Nanobody edits against a DUF2693 domain-containing protein

The target is a DUF2693 domain-containing protein from Rikenellaceae, and the binder is a nanobody. Residues are numbered in order along each chain, not by an antibody scheme.

Target sequence: MKRNDLQMIMRRAWTIARTTGKTFNICLVKAWSLYRLTQRMRAGVVRFAYEKADGTLRRAAGTLHEVAATIKGTGRPNDALTIRYYDVEADGWRSFKVENFVTVY

Starting nanobody, the first parent sequence: QVQLQESGGGLVQAGGSLRLSCVASGRTSSLFNMVWFRQAPGKERKFVAAIVAGSEYYAESVKGRFTISRDNAKNTVHLQMNSLKPEDTAVYYCHSRDRRTNEKYWGKGTQVTVSS

Structure prediction before any mutation:
Amino acid sequence: MKRNDLQMIMRRAWTIARTTGKTFNICLVKAWSLYRLTQRMRAGVVRFAYEKADGTLRRAAGTLHEVAATIKGTGRPNDALTIRYYDVEADGWRSFKVENFVTVY
Amino acid sequence: QVQLQESGGGLVQAGGSLRLSCVASGRTSSLFNMVWFRQAPGKERKFVAAIVAGSEYYAESVKGRFTISRDNAKNTVHLQMNSLKPEDTAVYYCHSRDRRTNEKYWGKGTQVTVSS
């Protein structure tokens, strides 16, 4: 694990805590789950769920494997606020706010 | 720069099987994935199956009945469709993207009709 990865995990934990008001330990657990999700998505497709902005659940089949960061007009990198992924089933780039992550399944 | 051509569609009775093929030609070395979609009359195009990173992914409605496979030597992807149902009736499309440019490629589709 690189030092930059740990910094991102901590930034995401603080983002979730500020947004949700939950205890930092709970937010840190979620931030680690997001780290594991992004690592698995670099290796293939992962099925996971998150809440959309309208509060409804989205079930996704997402990947970061072999997809260039410079994809046309959709090239936002993952950061402390959002996770961006290619949805194989929707055939498109999607994103969600880190606090809206629900689970991998 | 890439052409996708589907084949293997046809008319089959419920419970039957079909095997679809998609051949990629042109500058295929940069293709990211190979995906099957289908579109029933009057409905939106829906995901069926994909191979990404050598692993197979299926829509829930076809899991256990359909099998996707890839023949890299021939730049061909197959969809073995077993236990076909009338609800599987659709035009089946092969789809891929260039991993560098994200340019989309679609085949022209092959009709699958499953009679009851």
């Amino acid at each position: 694990m690189k030092r930059n990865d740990l910094q991102m995990i901590m930034r995401r934990a603080w983002t979730i805590a500020r947004t949700t008001g939950k205890t930092f330990n709970i937010c840190l657990v979620k931030a680690w789950s997001l780290y594991r999700l992004t690592q698995r998505m670099r290796a293939g497709v992962v099925r996971f769920a998150y809440e959309k902005a309208d509060g409804t659940l989205r079930r996704a089949a997402g990947t970061l494997h072999e997809v260039a960061a410079t994809i046309k007009g959709t090239g936002r990198p993952n950061d402390a606020l959002t996770i961006r992924y290619y949805d194989v089933e929707a055939d498109g780039w999607r994103s969600f706010k880190v606090e809206n992550f629900v689970t991998v399944y | 720069q890439v052409q996708l051509q589907e084949s293997g569609g046809g008319l089959v009775q419920a419970g039957g099987s079909l095997r679809l093929s998609c051949v990629a030609s042109g500058r295929t070395s940069s293709l990211f994935n190979m995906v099957w979609f289908r579109q029933a009359p009057g409905k939106e195009r829906k995901f069926v199956a994909a191979i990404v990173a050598g692993s197979e992914y299926y829509a829930e409605s076809v899991k256990g009945r359909f099998t996707i496979s890839r023949d890299n030597a021939k730049n061909t992807v197959h969809l073995q469709m077993n236990s076909l149902k009338p609800e599987d009736t659709a035009v089946y499309y092969c789809h891929s993207r260039d991993r560098r440019t994200n340019e989309k490629y679609w085949g022209k589709g092959t009709q699958v009709t499953v009679s009851s």

Nothing here was tested in a laboratory: the structures are modelled, and so is every effect on binding.

What happens when A53F in CDR2 is combined with R99W and N102E in CDR3?

Result: A53F + R99W + N102E is predicted to weaken binding greatly, so the parent sequence stays. In the parent, A53 rests against the target's H65, R99 lies along the target's E66, and N102 just reaches the target's W93. The model finds no reliable placement for the edited design. One likely factor is that R99W removes a positive charge facing acidic E66, but the three edits are not separated.

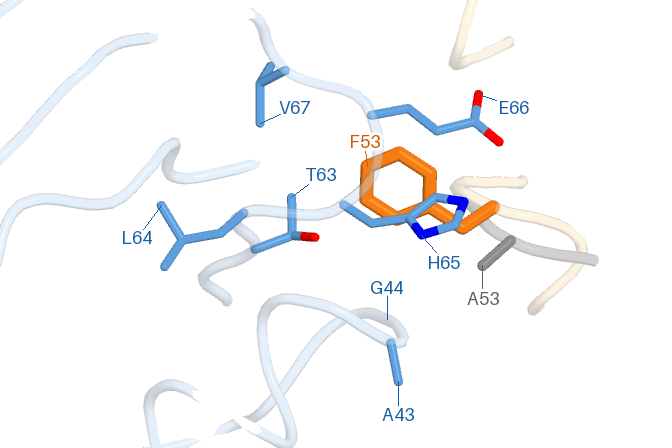
A53F, in orange over the gray original side chain and laid onto the earlier design's pose, with the target's H65, E66 and V67 among the residues in blue. These views use one predicted model apiece and draw its polar contacts as dashes; some don't hold up in repeat predictions, and the text doesn't count them.

What do A53V and Y57F in CDR2 do together with R97Q in CDR3?

Result: A53V + Y57F + R97Q brings a large predicted loss, and the parent sequence is kept. Before the edits, Y57 packs against the target's V45 and its side chain hydrogen-bonds to that residue's backbone. R97 contacts the target's Y86 and forms a salt bridge with the target's D91. Phenylalanine lacks the tyrosine hydroxyl and glutamine lacks the arginine charge, but with no dependable pose, the contacts cannot show which edit matters.

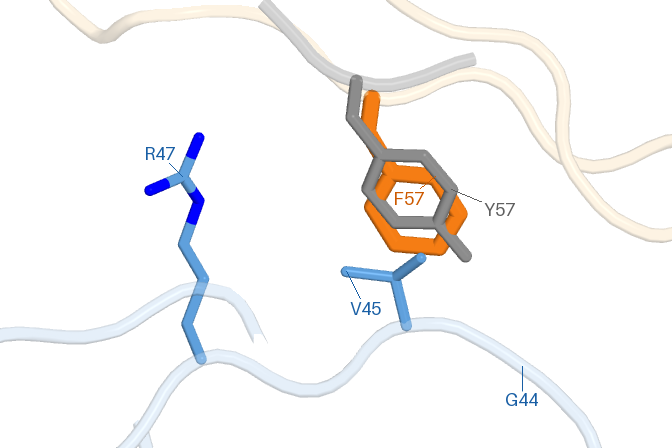
Y57F, with the target's G44, V45 and R47.

Does N102I, a single edit in CDR3, change the interface?

Result: N102I is predicted to be neutral, so it is not carried forward. N102 only grazes the target's W93, whereas I102 packs against both W93 and the target's T70. The greasier side chain finds more surface, yet the prediction does not improve. The contacts do not explain why.

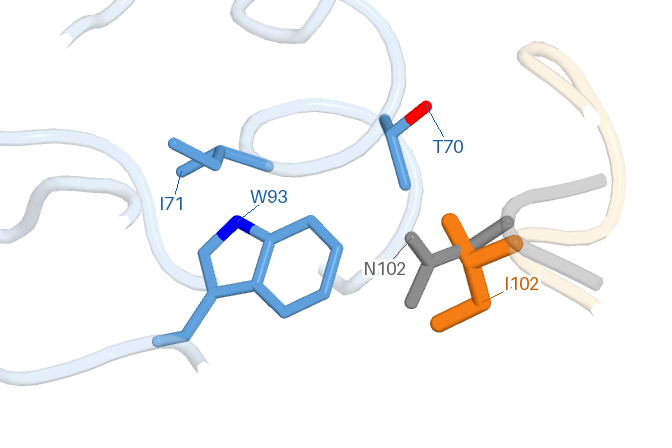
N102I, with the target's T70, I71 and W93.

How does the design respond to A50L + Y57I, both in CDR2?

Result: the modelled interaction gets weaker with A50L + Y57I, and the parent sequence remains in place. L50 packs against the target's V88, which A50 hardly reaches. I57 still packs against the target's V45 but loses the side-chain hydrogen bond to its backbone. That lost polar contact may outweigh the added packing, though the pair does not show which edit is responsible.

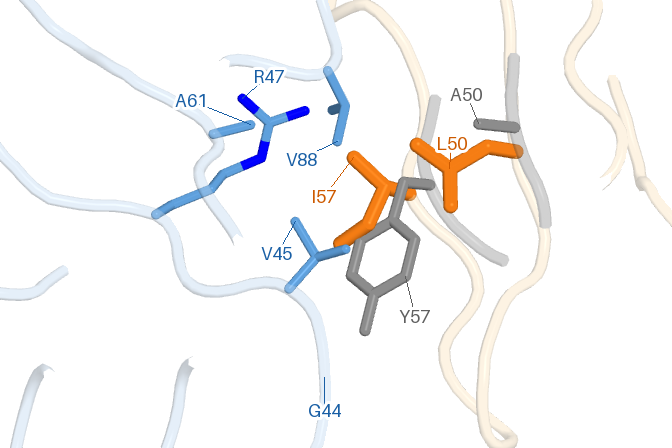
Y57I and A50L, with the target's V45, R47 and V88 among the residues drawn.

What if two aromatic residues enter CDR3 through R99W + N102Y?

Result: R99W + N102Y is predicted to be strongly deleterious, and neither edit is kept. R99 sits by the target's E66, and N102 lies at the edge of the target's W93. Modelling gives no trustworthy position for the new side chains. Tryptophan cannot offer E66 a positive charge, which may contribute, but the effect of each edit remains unknown.

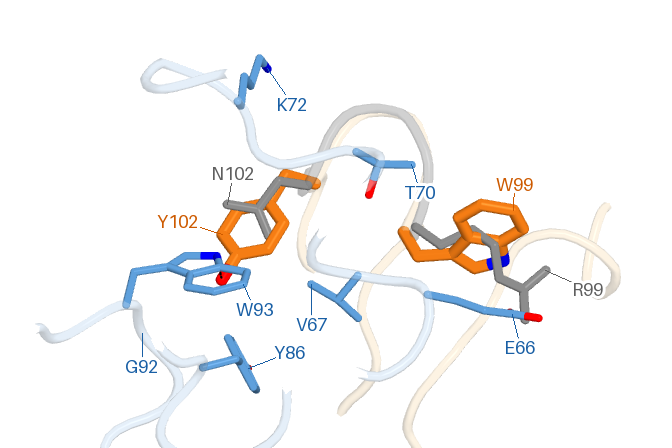
R99W and N102Y, with the target's E66, Y86 and W93 among the residues drawn.

What is the effect of F32L in CDR1 alongside R97D in CDR3?

Result: a large predicted loss follows F32L + R97D, leaving the parent sequence unchanged. F32 packs against the target's E66, V67 and Y86, while R97 pairs with the target's D91. The edited complex has no reliable pose. A plausible reason is that R97D places a negative charge near another one, D91. F32L also gives up an aromatic ring, so the blame cannot be assigned.

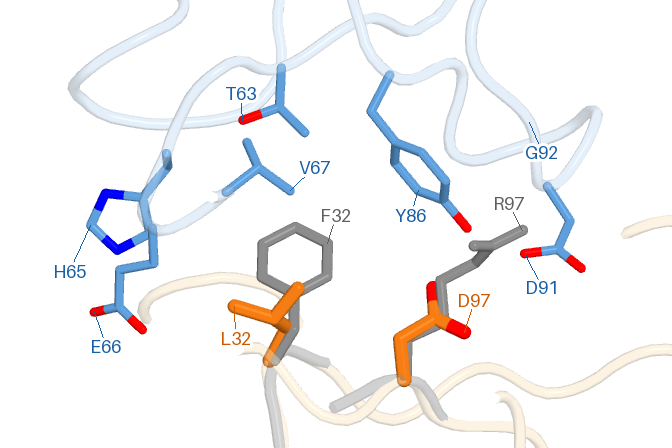
R97D and F32L, laid onto the earlier design's pose, with the target's V67, Y86 and D91 among the residues drawn.

What does R97G do on its own?

Result: R97G is predicted to weaken binding, so R97 stays. Glycine makes no steady contact with the target, and the arginine's links to the target's Y86 and D91 disappear. The binder's K104 gains a side-chain hydrogen bond to the D91 backbone, but this does not make up the loss. The likely reason is simple: glycine has no side chain to cover Y86.

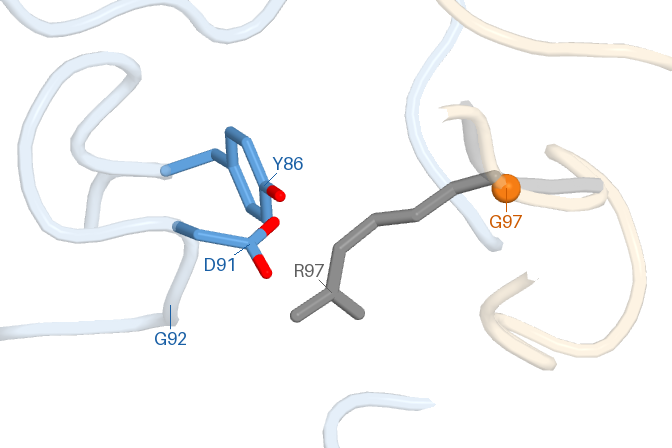
R97G, with the target's Y86, D91 and G92.

Can A50L + A53N in CDR2 work with R97Q in CDR3?

Result: with A50L + A53N + R97Q, the modelled interaction gets much weaker, and the edits are dropped. In the parent, A50 barely meets the target's V88, A53 packs against the target's H65, and R97 engages the target's Y86 and D91. No confident arrangement emerges for the edited design. The contacts therefore offer no firm reason, and the edits cannot be ranked against one another.

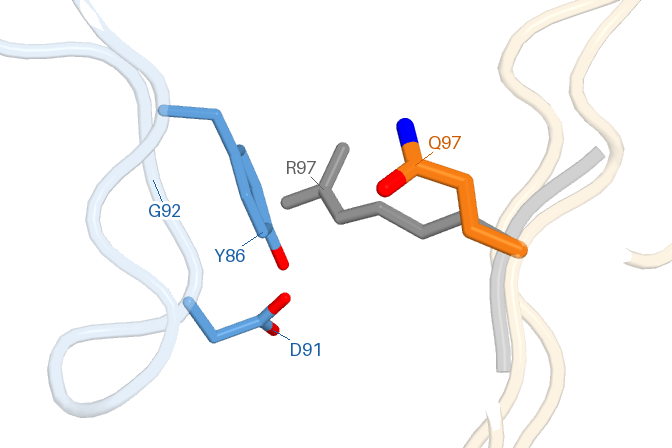
R97Q, laid onto the earlier design's pose, with the target's Y86, D91 and G92.

What does the single edit Y57Q do in CDR2?

Result: Y57Q is predicted to be beneficial and becomes part of the parent sequence. Y57 packs against the target's V45 and hydrogen-bonds to its backbone. Q57 keeps the V45 packing, adds contact with the target's V88, and hydrogen-bonds to the target's R47. Nearby, the binder's N33 gains a hydrogen bond to the target's Y86, and V52 reaches V88. A polar side chain that can engage R47 probably helps.

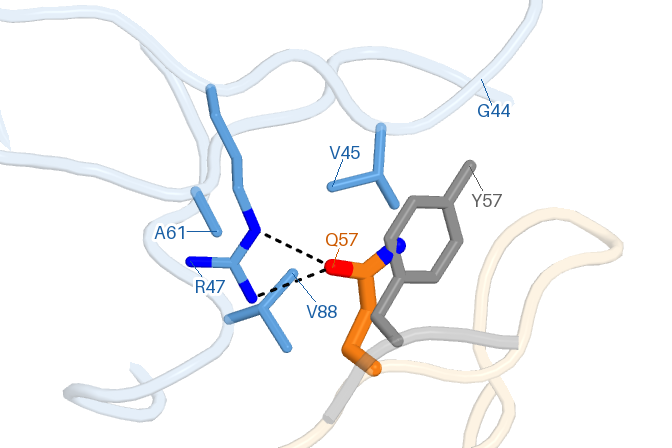
Y57Q, with the target's V45, R47 and V88 among the residues drawn.

With Q57 in place, does N102Y alone alter the prediction?

Result: N102Y is predicted to be neutral, and N102 is retained. Tyrosine packs against the target's T70, Y86 and W93 and hydrogen-bonds to W93, far more contact than asparagine makes. At the same time, the binder's R97 loses its packing against Y86. The new contacts may partly replace old ones, which would fit the absence of a net gain.

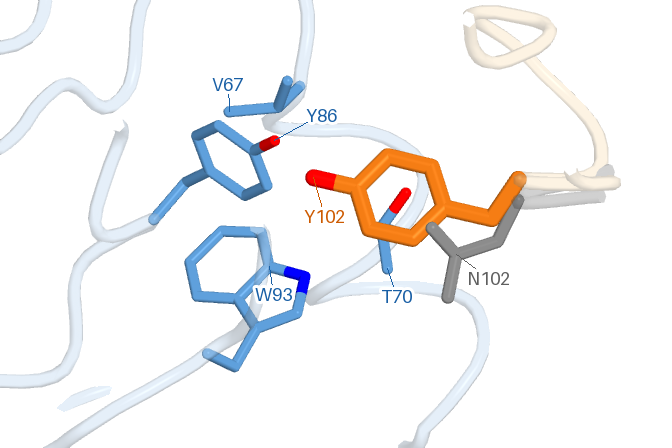
N102Y, with the target's V67, T70, Y86 and W93.

What happens when F32W in CDR1 and R99K in CDR3 are made together?

Result: F32W + R99K is predicted to strengthen binding, and both edits are carried forward. F32 packs against the target's V67 and Y86. W32 also covers the target's T63 and E66, and its side chain hydrogen-bonds to the backbones of H65 and E66. K99 keeps the salt bridge with E66. The binder's K104 gains a salt bridge with the target's D91. Tryptophan's larger aromatic surface and polar ring nitrogen suit this site, though the edits' contributions are not separated.

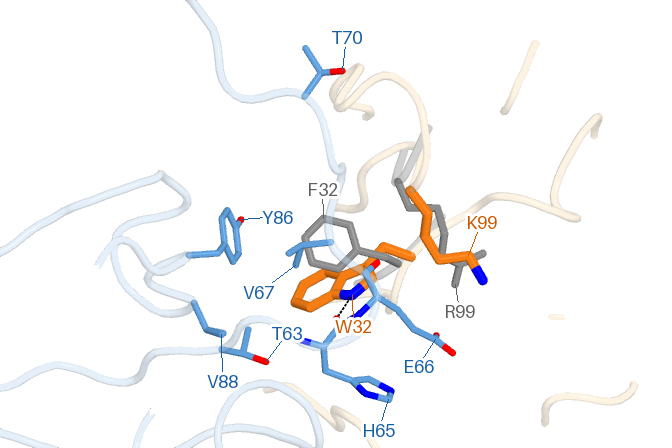
F32W and R99K, with the target's H65, E66, V67 and Y86 among the residues drawn.

Can tyrosine replace histidine through H95Y in CDR3?

Result: H95Y brings a predicted loss, so H95 remains. Both residues pack against the target's D91 and hydrogen-bond to it, so the direct contacts do not explain the result. The changes lie nearby: the binder's F37 and K104 lose contacts with D91, and K99 loses a backbone hydrogen bond with the target's A68. The bulkier tyrosine may disturb these neighbors.

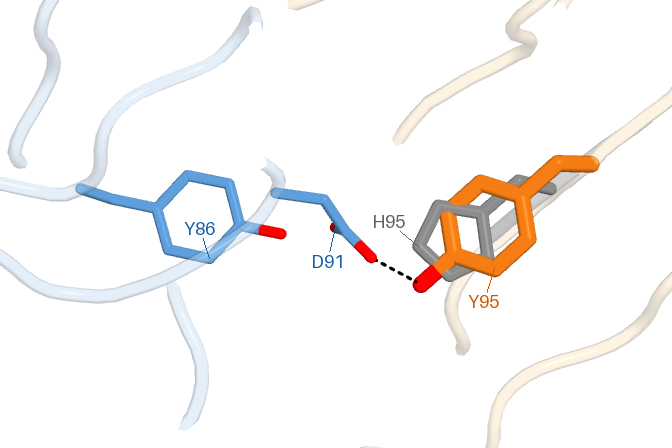
H95Y, with the target's Y86 and D91.

What do A53L and Y58N in CDR2 do with D98P in CDR3?

Result: A53L + Y58N + D98P is predicted to weaken binding by a wide margin, and the parent sequence stands. L53 packs against the target's G44 as well as H65, while N58 still makes only light contact with the target's R47 and E89. P98 loses a faint contact with the target's A68. Elsewhere, W32 loses its hydrogen bond to the E66 backbone, and R97 loses one to the D91 backbone. Proline's rigidity may disturb CDR3, but no edit is isolated.

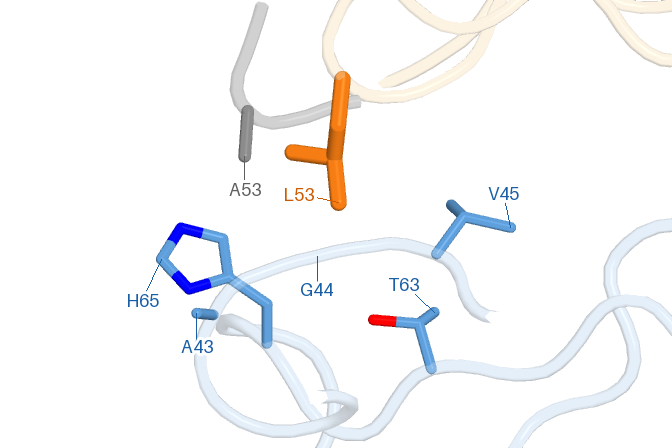
A53L, with the target's G44, V45 and H65 among the residues drawn.

How do three CDR3 edits, H95L + D98N + K99M, behave?

Result: H95L + D98N + K99M is predicted to be deleterious, and none is kept. L95 still packs against the target's D91 but cannot hydrogen-bond to it. M99 spreads over the target's E66, V67, Y86 and W93, yet the salt bridge with E66 is gone. Losing polar and charged partners for two acidic residues probably costs more than the extra packing returns.

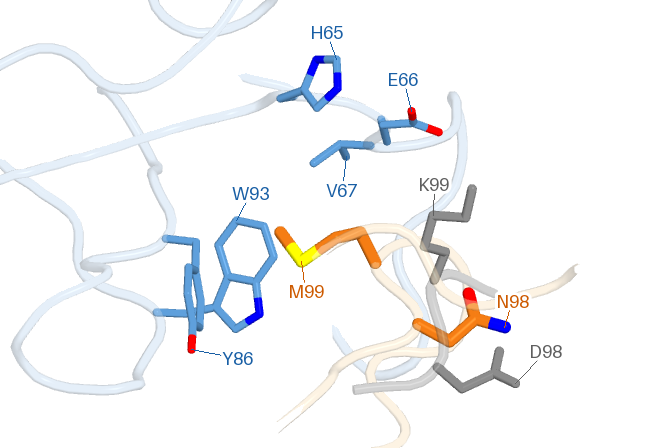
K99M and D98N, with the target's E66, V67, Y86 and W93 among the residues drawn.

What if CDR1 takes W32F while CDR2 takes A50R + V52W?

Result: W32F + A50R + V52W carries a large predicted loss, and the parent sequence is unchanged. W32 packs broadly and hydrogen-bonds to the backbones of the target's H65 and E66. V52 packs against the target's V45. The model no longer places the edited design with confidence. Phenylalanine cannot make the tryptophan's hydrogen bonds, but the two bulky CDR2 edits could matter as much.

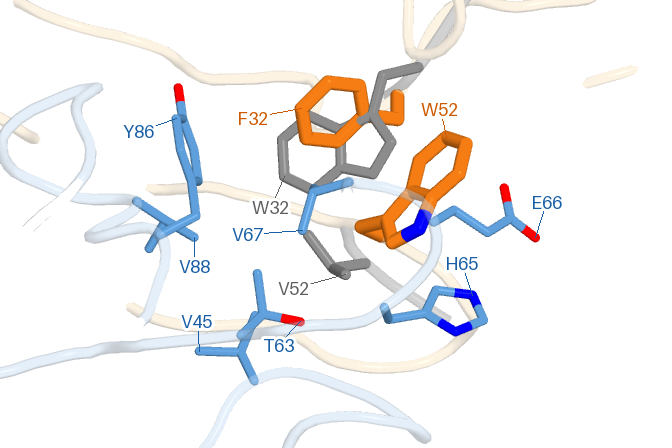
W32F and V52W, with the target's V45, H65, E66 and Y86 among the residues drawn.

What is the outcome of D98E + K99Y in CDR3?

Result: the modelled interaction gets far weaker with D98E + K99Y, so D98 and K99 stay. Y99 still packs against the target's E66, but the salt bridge is lost, as is the backbone hydrogen bond with the target's A68. The binder's W32 also loses its contacts with E66. Removing the positive charge opposite E66 is a likely cause, although D98E is not tested separately.

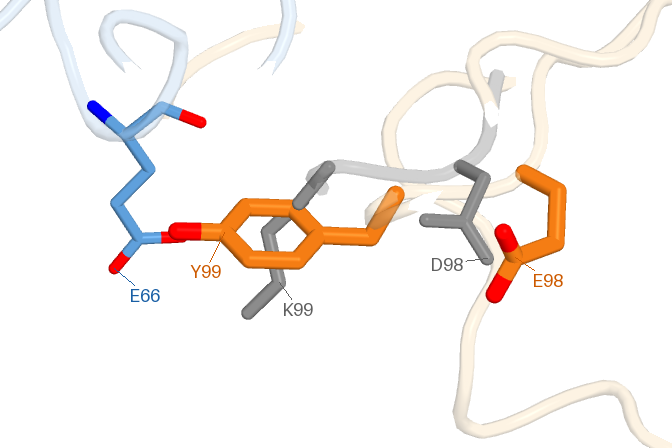
K99Y and D98E, with the target's E66.

How does the design fare with R97K + N102Y + K104G in CDR3?

Result: R97K + N102Y + K104G is predicted to weaken binding, and the parent sequence is kept. K97 retains its salt bridge with the target's D91 and its packing on the target's Y86, but loses the arginine's hydrogen bonds. Y102 gains contact with the target's V67 and W93. G104 has no side chain with which to hold D91, so losing that second salt bridge may explain part of the decline.

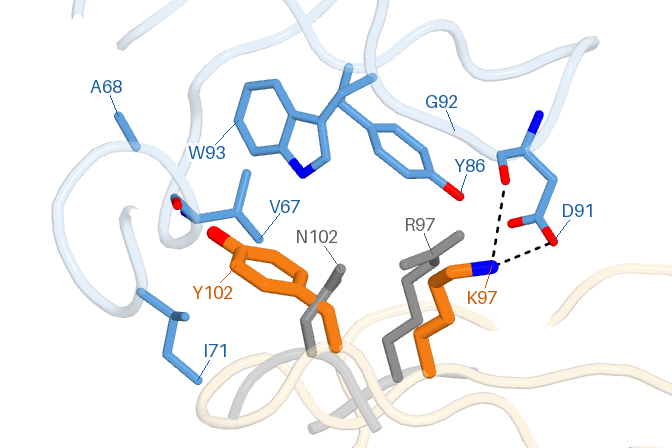
R97K and N102Y, with the target's V67, Y86, D91 and W93 among the residues drawn.

What do Q57V and Y58F in CDR2 do with R97M in CDR3?

Result: Q57V + Y58F + R97M is predicted to be beneficial, and all three edits enter the parent sequence. V57 gives up the hydrogen bond to the target's R47 but packs against V45, R47 and A61. F58 forms a hydrogen bond to R47 through its own backbone. M97 loses the salt bridge with the target's D91 and packs against V67 and Y86. The better fit of nonpolar side chains to these surfaces may drive the gain, though the edits' shares are unknown.

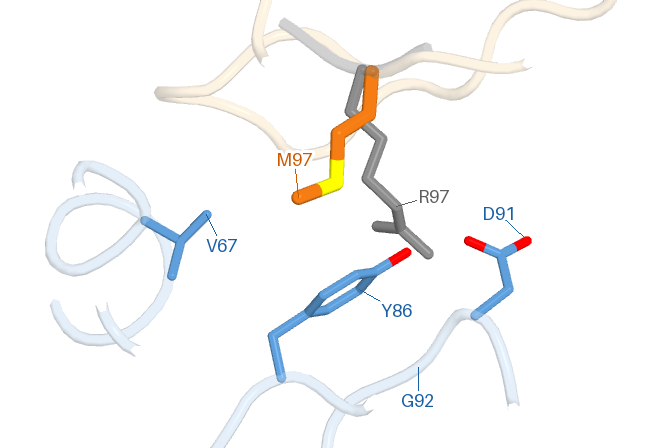
R97M, with the target's V67, Y86, D91 and G92.

The best design overall is this latest parent sequence, which carries F32W, Y57V, Y58F, R97M and R99K. Its predicted binding is far better than the starting nanobody's.

Final nanobody: QVQLQESGGGLVQAGGSLRLSCVASGRTSSLWNMVWFRQAPGKERKFVAAIVAGSEVFAESVKGRFTISRDNAKNTVHLQMNSLKPEDTAVYYCHSMDKRTNEKYWGKGTQVTVSS

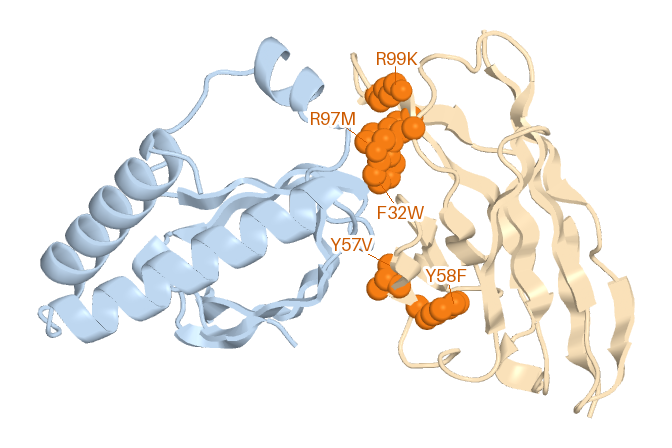
The whole final complex, with the target in pale blue, the binder in pale orange, and the side chains that differ from the start as orange spheres.

What does this target want from a binder? The predictions favor a broad aromatic residue at 32, where W32 covers the target's T63, V67, Y86 and V88 and hydrogen-bonds to the H65 backbone. They favor a positive charge at 99, facing the target's E66: every design with W, M or Y there does worse, always alongside other edits. Keeping H95 and K104 near the target's D91 also looks sensible, since H95Y alone is predicted to be harmful and K104G appears only in a weaker combination.

Position 97 needs a side chain that covers the target's Y86. Glycine fails alone, while methionine appears in a successful combination, so a charge there does not seem essential when K104 can hold D91. Aspartate is a poor prospect beside D91. At 57, glutamine helps alone and valine works in combination, which suggests that either polar contact with R47 or compact packing can serve.

Small residues at 50, 52 and 53 are the cautious choice. Every replacement tried there belongs to a weaker design, but none is tested alone. D98 deserves similar caution. Position 102 is more tolerant: isoleucine and tyrosine alone are both neutral, a reminder that added contact does not by itself promise a predicted gain.